# A minibinder against a Paenibacillus thioesterase domain-containing protein

The target is a thioesterase domain-containing protein from Paenibacillus.

Target sequence: MENGNPGGIHIPEAIMQRMMKAAEGTFWDHLGCELVEVNSEGVKIRLDAKKKHLNLIGIVHGGVTSSLLDNAMGMAVMLARPKDKVVTTNLNAHFVSPLKEGPLFVTAEVVHESRKIITATGRVTDEYGDLGTMGMGSFRIID

Starting binder sequence: SGRNVTLILDETPFDDLNDEERKLAEELRDELRKLVDNARAGKGDFDKLISSARLVANPLVIMLKQFGVDKDDIDIDVTVN

Here is the predicted structure of the unmutated complex.
């Protein structure tokens, strides 16, 4: 039945894939993001980092990991406020360790909501769970 | 028995969907009703059932918007009293 996973319930893959049709042709799609999991603890996204994602010294570009944070936190906010249109108003990132070419994972969750502002956090790791980038974002409801 | 749970689930917008869209929306609706019914009947952990119901309800709202339903016509909510 359950695997002892603290997340509990998971959204079925077919539903996640249908939700993500809106991402076709967008920056999410261009970057190569794949929604892996949505559960009560938040969202998880995978990116298989290729040469095009690397900076000039051969590690994953800080712009890529910042984009992963914004995508993941934005998805968590959208799922928490599915009727609302929201935009990022602040994004911070702390690049604590280099990440290399290969599988990257970003997780994000909403940590606070007010009527117009939602705050989220996120973490980008490699396939071994080693932390490379972390941060927070603020999102404003615009309609 | 369990705590009071209110389910608002207006299916009127389902009538305007094509067959494929409607089938997906109905699958989520059925899962949502099942989770709420189980919570009302005390069949399992109440808090987990409500969390699961909300995890189904929010994607249903997102999908209806993607199918072209005006957000003001979507009336889906799970409330615990």
């Amino acid at each position: 039945m359950e695997n002892g996973n603290p997340g509990g319930i998971h959204i079925p893959e077919a539903i996640m894939q249908r939700m993500m049709k809106a991402a076709e042709g967008t920056f999410w799609d261009h970057l190569g993001c794949e929604l892996v999991e949505v559960n009560s603890e938040g969202v998880k996204i995978r990116l298989d980092a290729k040469k095009k994602h690397l900076n000039l010294i051969g590690i994953v570009h800080g712009g890529v990991t910042s984009s992963l944070l914004d995508n993941a936190m934005g998805m968590a906010v959208m799922l928490a406020r599915p009727k609302d249109k929201v935009v990022t108003t602040n994004l911070n990132a702390h690049f604590v360790s280099p990440l290399k070419e290969g599988p990257l994972f970003v997780t994000a969750e909403v940590v606070h909501e007010s009527r117009k502002i939602i705050t989220a956090t996120g973490r980008v790791t490699d396939e071994y769970g080693d932390l490379g980038t972390m941060g927070m974002g603020s999102f404003r409801i615009i309609d | 028995s369990g705590r009071n749970v209110t389910l608002i689930l207006d299916e009127t917008p389902f009538d305007d969907l094509n067959d494929e869209e409607r089938k997906l929306a109905e699958e989520l609706r059925d899962e949502l009703r099942k989770l709420v019914d189980n919570a009302r009947a005390g069949k399992g952990d109440f808090d987990k059932l409500i969390s699961s119901a909300r995890l189904v309800a929010n994607p249903l709202v997102i999908m209806l918007k993607q199918f072209g339903v005006d957000k003001d016509d979507i009336d889906i909510d799970v409330t615990v009293n």

All structures and binding outcomes here are computed predictions, not measurements.

## Helix 3 along the target surface

The first candidate carries p.Asn58Leu, and its predicted binding is much weaker than that of the starting sequence, which remains the working design. Asn58, in the binder's third helix, hydrogen-bonds to the backbone of target Leu79 and rests against target Pro82. Leucine is similar in size but lacks the amide, so losing that bond is a plausible cause. No reliable bound arrangement emerges to confirm this.

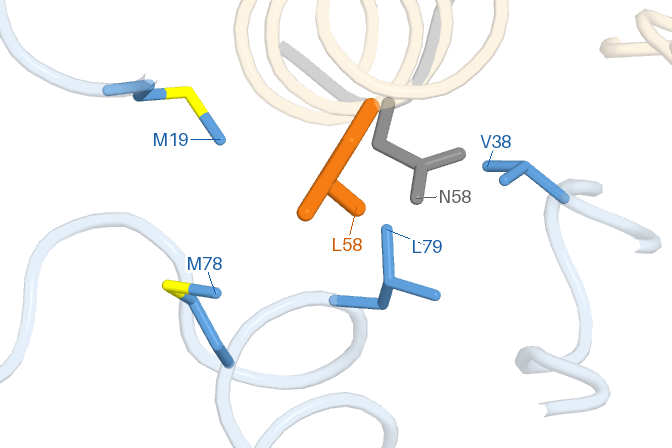
p.Asn58Leu near target Met78 and Leu79, with the old binder overlaid on the new pose, the old side chain gray, the new one orange and target residues blue. Each close-up shows one of several predicted models, with close polar atoms joined by dashes; some don't hold up in repeat predictions, and the text doesn't count them.

With p.Ser52Ile, predicted binding is weaker. Binder Ser52 lies earlier in helix 3, against Ile9 in a target loop. Isoleucine might seem a natural partner for that hydrophobic residue, yet the binder can no longer be placed with confidence. The position may prefer something smaller or more polar.

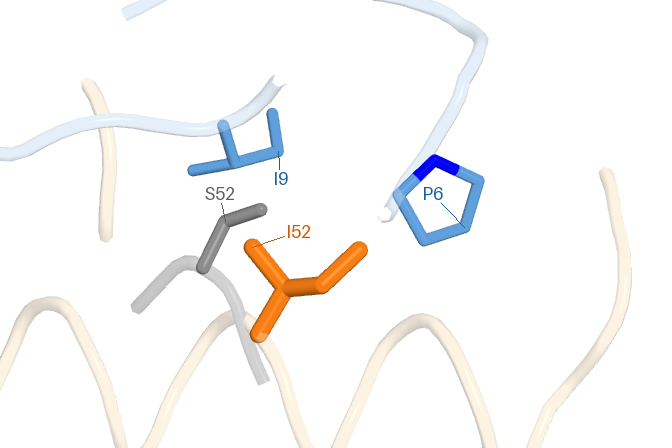
p.Ser52Ile beside target Pro6 and Ile9.

The pair p.Arg33Lys/p.Ser52Asp leaves predicted binding about the same and is not kept. Binder position 33, in helix 2, has no lasting contact with the target as either residue. Asp52 lies against target Ile9 as serine does, suggesting that a short, charged side chain is tolerated here.

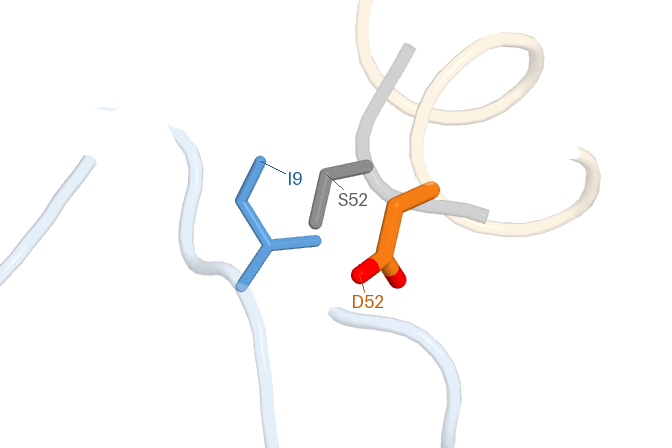
p.Ser52Asp beside target Ile9.

Combining p.Ser52Asp/p.Gln66Phe weakens predicted binding. In the working design, Gln66 of helix 3 lies against target Met19 and hydrogen-bonds both to its backbone and to target Arg18. A phenyl ring cannot form those bonds, and the candidate's placement is uncertain. Because Asp52 is tolerated in the previous candidate, Phe66 is the likelier cause, although it is not tested alone.

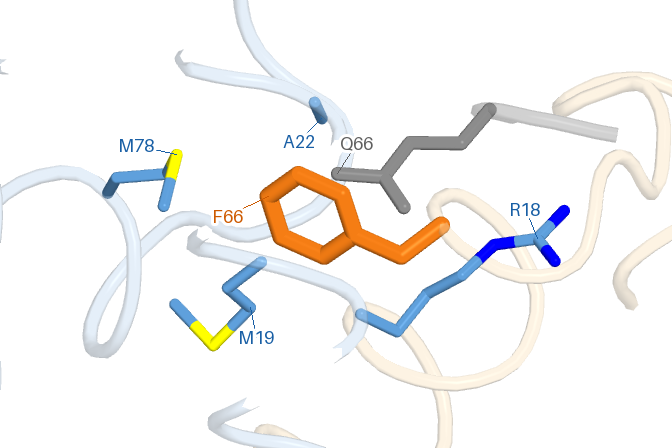
p.Gln66Phe among target Arg18, Met19, Ala22 and Met78.

For p.Asn58Phe, the prediction is weaker binding. Like leucine, phenylalanine removes the amide that bonds to the backbone of target Leu79, and again no dependable complex results. Although the target offers hydrophobic residues nearby, extra nonpolar surface apparently does not make up for that hydrogen bond.

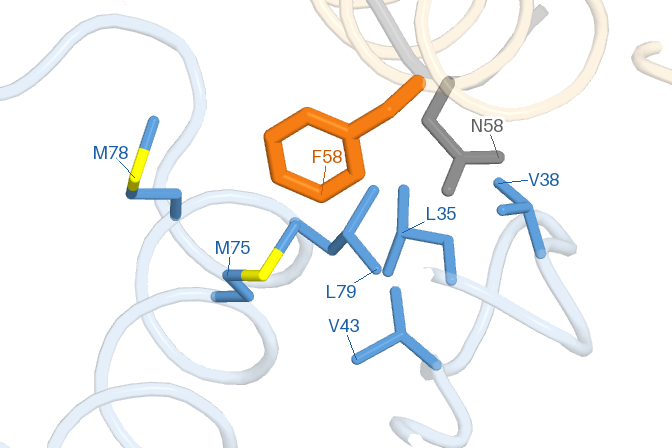
p.Asn58Phe near target Val38, Met75, Met78 and Leu79, with the old binder overlaid on the new pose.

## Helix 2 and the target's N-terminal segment

The substitution p.Glu31Met makes predicted binding much stronger. Glu31, in binder helix 2, has no persistent partner on the target, whereas methionine reaches target Met1, Ile9 and Pro12. A flexible, nonpolar side chain probably suits this patch because it can settle over hydrophobic surface without the cost of burying a charge. Met31 joins the working design.

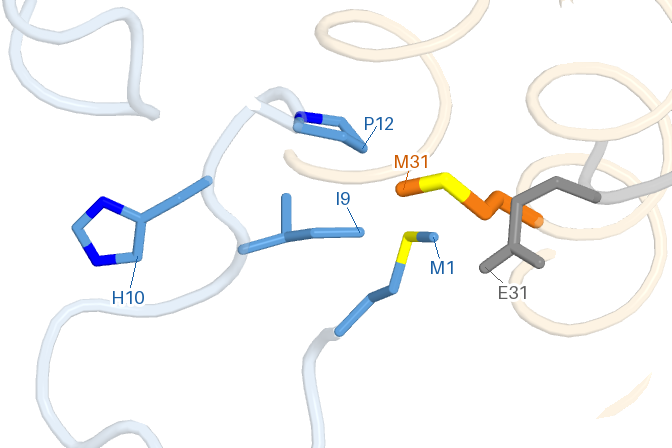
p.Glu31Met with target Met1, Ile9, His10 and Pro12.

On this background, p.Leu24Val/p.Leu28Tyr gives much weaker predicted binding. Both leucines belong to binder helix 2 and touch target Ile15, with Leu24 also meeting target Arg18. Valine shortens one side chain, while tyrosine adds bulk and a hydroxyl to the other. Either could spoil the fit against the target helix, but the modelled complex is too uncertain to show how.

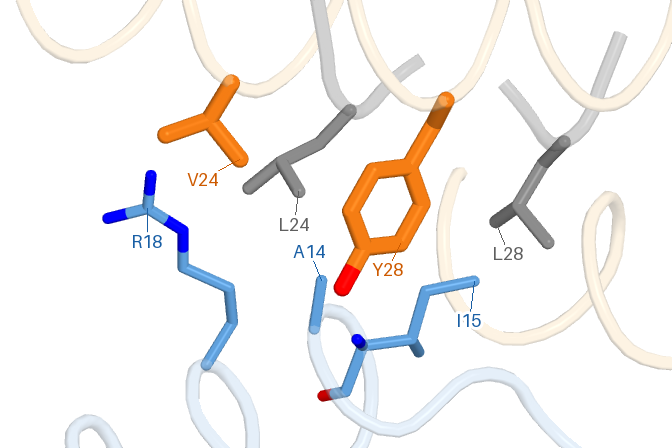
p.Leu24Val/p.Leu28Tyr facing target Ala14, Ile15 and Arg18.

With p.Leu24Tyr/p.Glu27Arg, predicted binding is also far weaker. The binder exchanges the leucine that meets target Ile15 and Arg18 for a larger ring, and reverses the charge at position 27, which only grazes target Pro12. Crowding or an unfavorable positive charge could be responsible. Without a trustworthy placement, neither explanation can be checked.

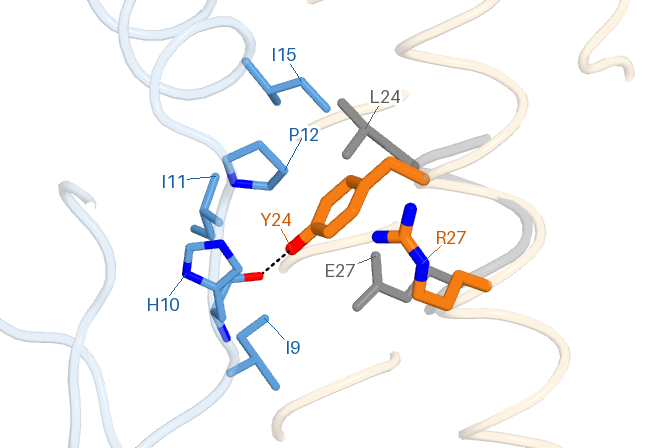
p.Leu24Tyr/p.Glu27Arg near target Ile9 to Pro12 and Ile15, with the old binder overlaid on the new pose.

## The flanks of the interface

The candidate p.Lys65Arg/p.Phe67Arg is predicted to bind more weakly. Late in binder helix 3, Lys65 hydrogen-bonds to the backbone of target Pro82, while Arg65 bonds instead to that of target Lys83. Binder Phe67 lies against target Arg18, so arginine at 67 brings like charges together. Repulsion is a reasonable explanation, though the substitutions are not separated and packing also shifts around binder Leu55, Val56 and Pro59.

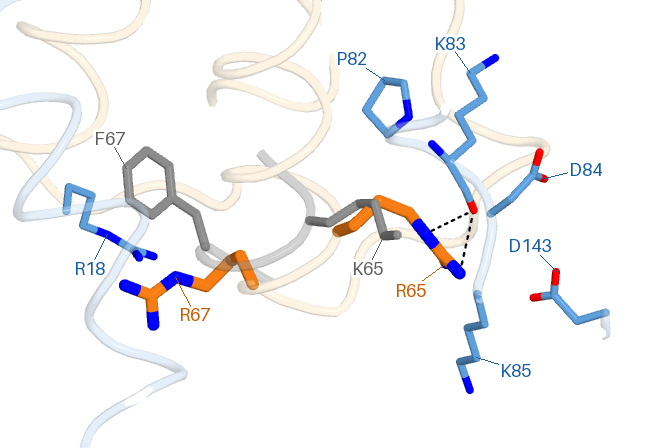
p.Lys65Arg/p.Phe67Arg with target Arg18, Pro82, Lys83 and Asp143.

With p.Ser51Lys/p.Lys65Gln, predicted binding becomes stronger. In binder helix 3, Ser51 has no stable target contact, but the longer lysine reaches target Ser40. Gln65 preserves the hydrogen bond to the backbone of target Pro82 while removing a positive charge near target Lys83. Binder Lys71, in a loop, also gains packing against Lys83 and a hydrogen bond to its backbone. Either substitution may contribute, and both are carried forward.

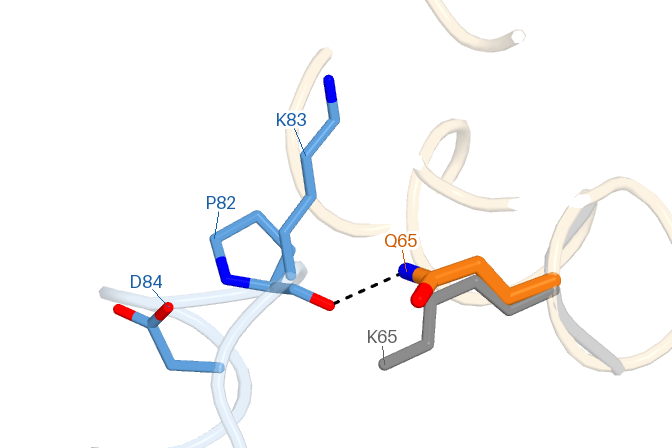
p.Lys65Gln beside target Pro82, Lys83 and Asp84.

The pairing p.Asn58Val/p.Phe67Tyr weakens predicted binding sharply. Valine cannot reproduce the bond from binder Asn58 to the backbone of target Leu79, and tyrosine adds a hydroxyl to the ring beside target Arg18. The new contacts cannot be read reliably. The result agrees with the other nonpolar replacements of Asn58, although Tyr67 may share the responsibility.

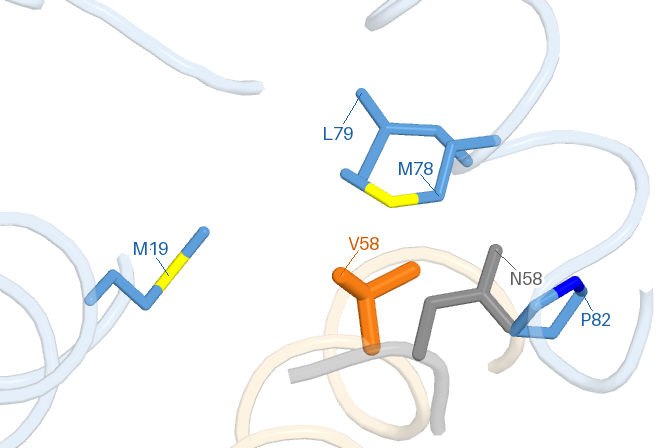
p.Asn58Val near target Met19, Met78, Leu79 and Pro82, with the old binder overlaid on the new pose.

For p.Leu24Tyr/p.Met31Trp, predicted binding is much weaker. Binder Tyr24 retains target Ile15, meets Pro12 and hydrogen-bonds to the backbone of His10, but gives up Arg18. Binder Trp31 loses target Pro12 and merely brushes Gly8 and Ile9. Helix 3 loses contacts too, including the bond from Gln66 to the backbone of target Met19. The large rings may displace the binder, costing more than the new hydrogen bond returns.

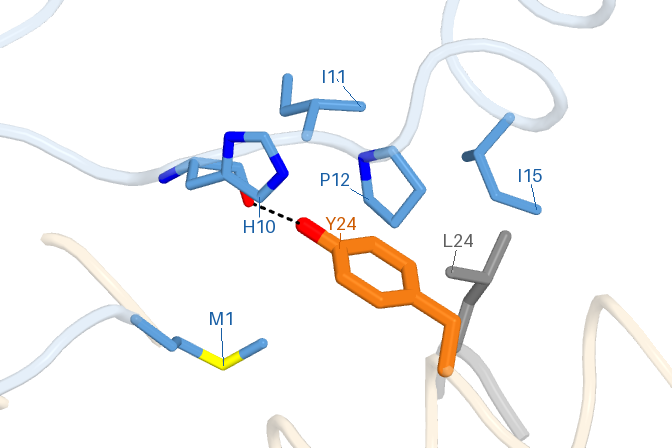
p.Leu24Tyr near target His10, Pro12 and Ile15, with the old binder overlaid on the new pose.

## Around target Ile9, Ile11 and Arg18

Introducing p.Leu55Lys makes predicted binding far weaker. Leu55, in binder helix 3, contacts target Ile9, Ile11 and Asn39. Lysine keeps Asn39 and meets target Ser40, but leaves both isoleucines. Its charged tip probably favors the polar neighbors, depriving the hydrophobic patch of the cover that leucine supplies.

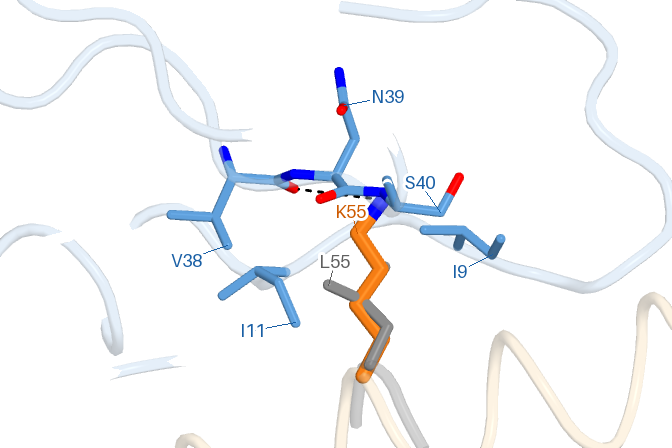
p.Leu55Lys among target Ile9, Ile11, Asn39 and Ser40.

The combination p.Ser52Asp/p.Pro59Ile strengthens predicted binding. Binder Asp52 now lies against target Gly8 and Ile9, hydrogen-bonding to the Ile9 backbone and to target Ser40. Binder Ile59 keeps proline's contact with target Ile11, though not with Leu79, and restores a backbone NH that may steady helix 3. Nearby packing adjusts, with binder Leu55 trading target Ile9 for Val38 and binder Lys51 leaving target Ser40.

Asp52 brings no evident gain in the earlier candidates, so its new bonds may depend on the changed surroundings. The credit cannot be divided here, and both substitutions enter the working design.

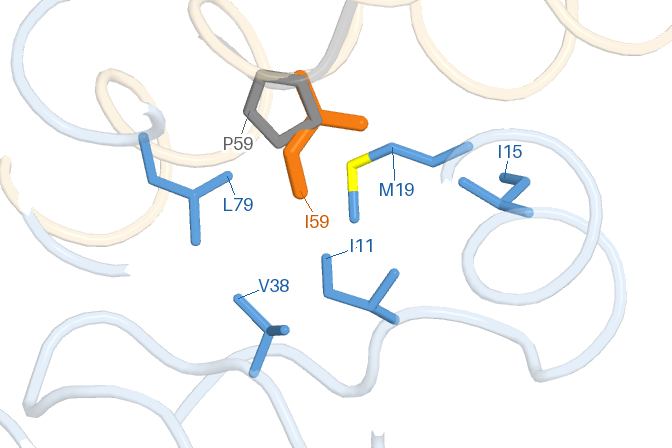
p.Pro59Ile among target Ile11, Ile15, Met19, Val38 and Leu79.

At the same position, p.Ile59Lys yields much weaker predicted binding. Lysine touches target Met19, Val38 and Leu79 as well as Ile11, while binder Met63 loses contact with target Arg18. These neighbors of the lysine are all hydrophobic, so the likely penalty is a buried charge with no partner. Broader contact need not help when the chemistry is mismatched.

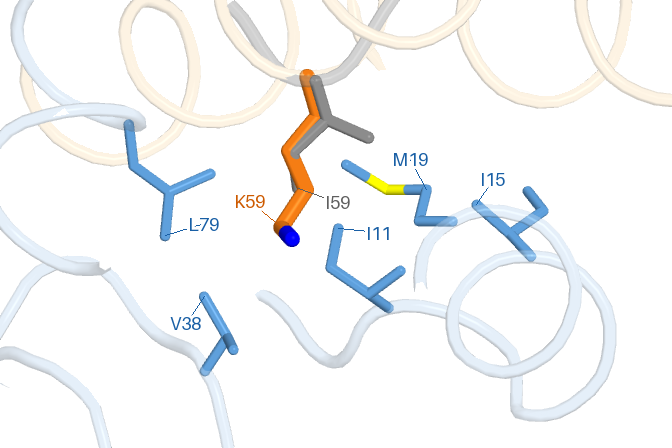
p.Ile59Lys among target Ile11, Ile15, Met19, Val38 and Leu79.

After p.Val56Ile, predicted binding is essentially unchanged. Both side chains at this helix 3 position rest on target Ile9, and binder Met63 gains a contact with target Ile15. The extra carbon seems to fit without adding much, so the working design retains valine.

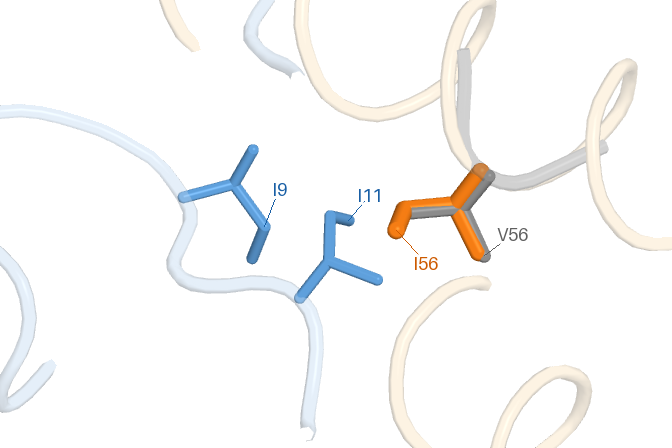
p.Val56Ile beside target Ile9 and Ile11.

The candidate p.Phe67Met is predicted to bind about as well as the working design and is not adopted. Methionine lies against target Arg18 as phenylalanine does. Elsewhere, binder Glu21 forms a salt bridge with Arg18, and binder Met63 reaches target Ile15. An aromatic ring therefore appears dispensable at 67 when another nonpolar side chain covers the arginine.

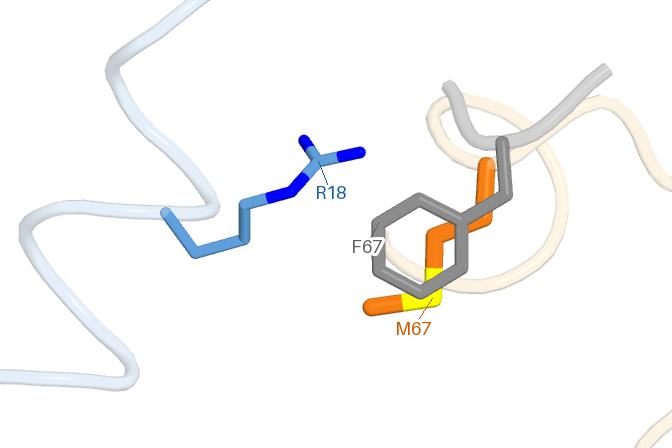
p.Phe67Met beside target Arg18.

With p.Ile59Thr, predicted binding holds roughly level, and isoleucine stays. Threonine maintains the contact with target Ile11, while binder Lys51 and Met63 pick up target Ser40 and Ile15, respectively. Threonine and isoleucine are both uncharged and branched at the beta carbon. This site apparently accepts a small hydroxyl group far more readily than a long, charged chain.

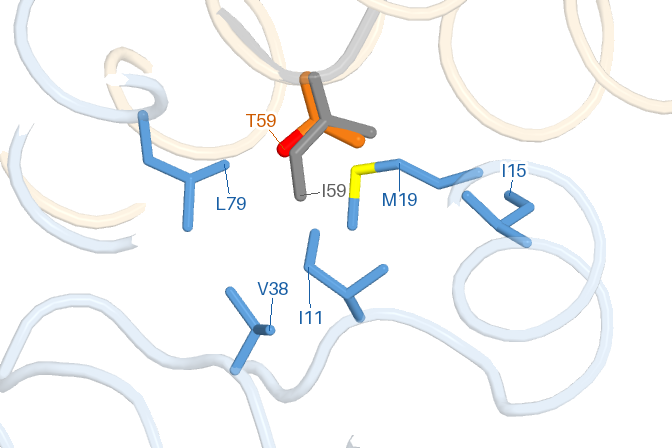
p.Ile59Thr among target Ile11, Ile15, Met19, Val38 and Leu79.

The pair p.Leu35Ile/p.Asp52Thr makes little difference to predicted binding and is not carried forward. Binder position 35, in helix 2, touches target Ile9 with either side chain. Thr52 also keeps Ile9, but loses aspartate's hydrogen bonds and its contact with target Gly8. Unless Ile35 compensates, those bonds seem to add little, which cautions against crediting them for the earlier gain.

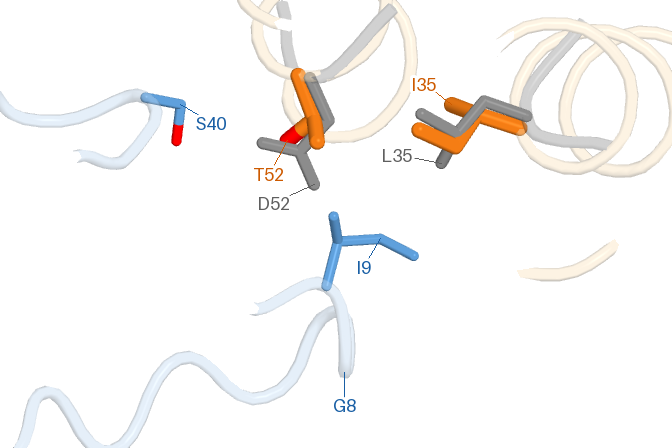
p.Leu35Ile/p.Asp52Thr near target Gly8, Ile9 and Ser40.

## The interface as a whole

The best design of the series carries p.Glu31Met/p.Ser51Lys/p.Ser52Asp/p.Pro59Ile/p.Lys65Gln. Its predicted binding is much stronger than that of the starting sequence, and its interface is modelled with confidence.

Final binder sequence: SGRNVTLILDETPFDDLNDEERKLAEELRDMLRKLVDNARAGKGDFDKLIKDARLVANILVIMLQQFGVDKDDIDIDVTVN

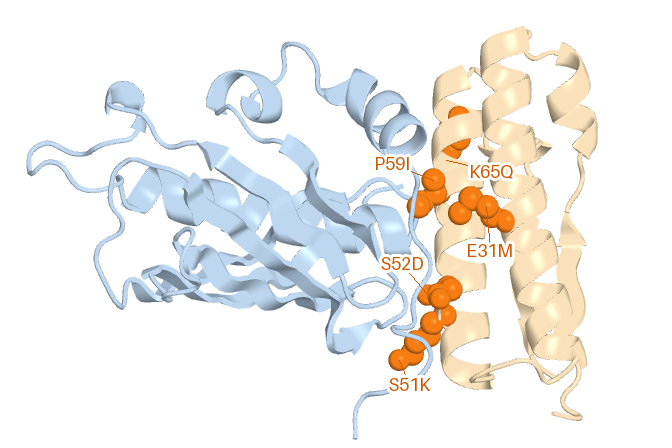
The whole final complex, with the target pale blue, the binder pale orange and side chains that differ from the start as orange spheres.

The predictions favor a binder that covers target Ile9, Ile11, Pro12 and Ile15 with nonpolar side chains of moderate size. On helix 2, this means Met31, the clearest individual gain, together with Leu24 and Leu28. On helix 3, it means Leu55, valine or isoleucine at 56, and an uncharged residue at 59, where threonine serves about as well as isoleucine. Position 52 suits a short polar residue, and phenylalanine or methionine at 67 suits target Arg18.

They also favor binder amides that reach the target backbone: Asn58 to Leu79, Gln65 to Pro82 and Gln66 to Met19, with the firmest evidence for Asn58. Binder Ile62 against target Met19, Met78, Leu79 and Pro82, and the salt bridge from binder Lys71 to target Asp143, appear in both the starting and final interfaces, but their importance is untested.

The predictions disfavor nonpolar replacements for Asn58, isoleucine at 52, and lysine at 55 or 59. On the less direct evidence of paired substitutions, they also argue against large aromatic rings at binder positions 24, 28, 31 and 66, and against a positive charge at 67 facing target Arg18.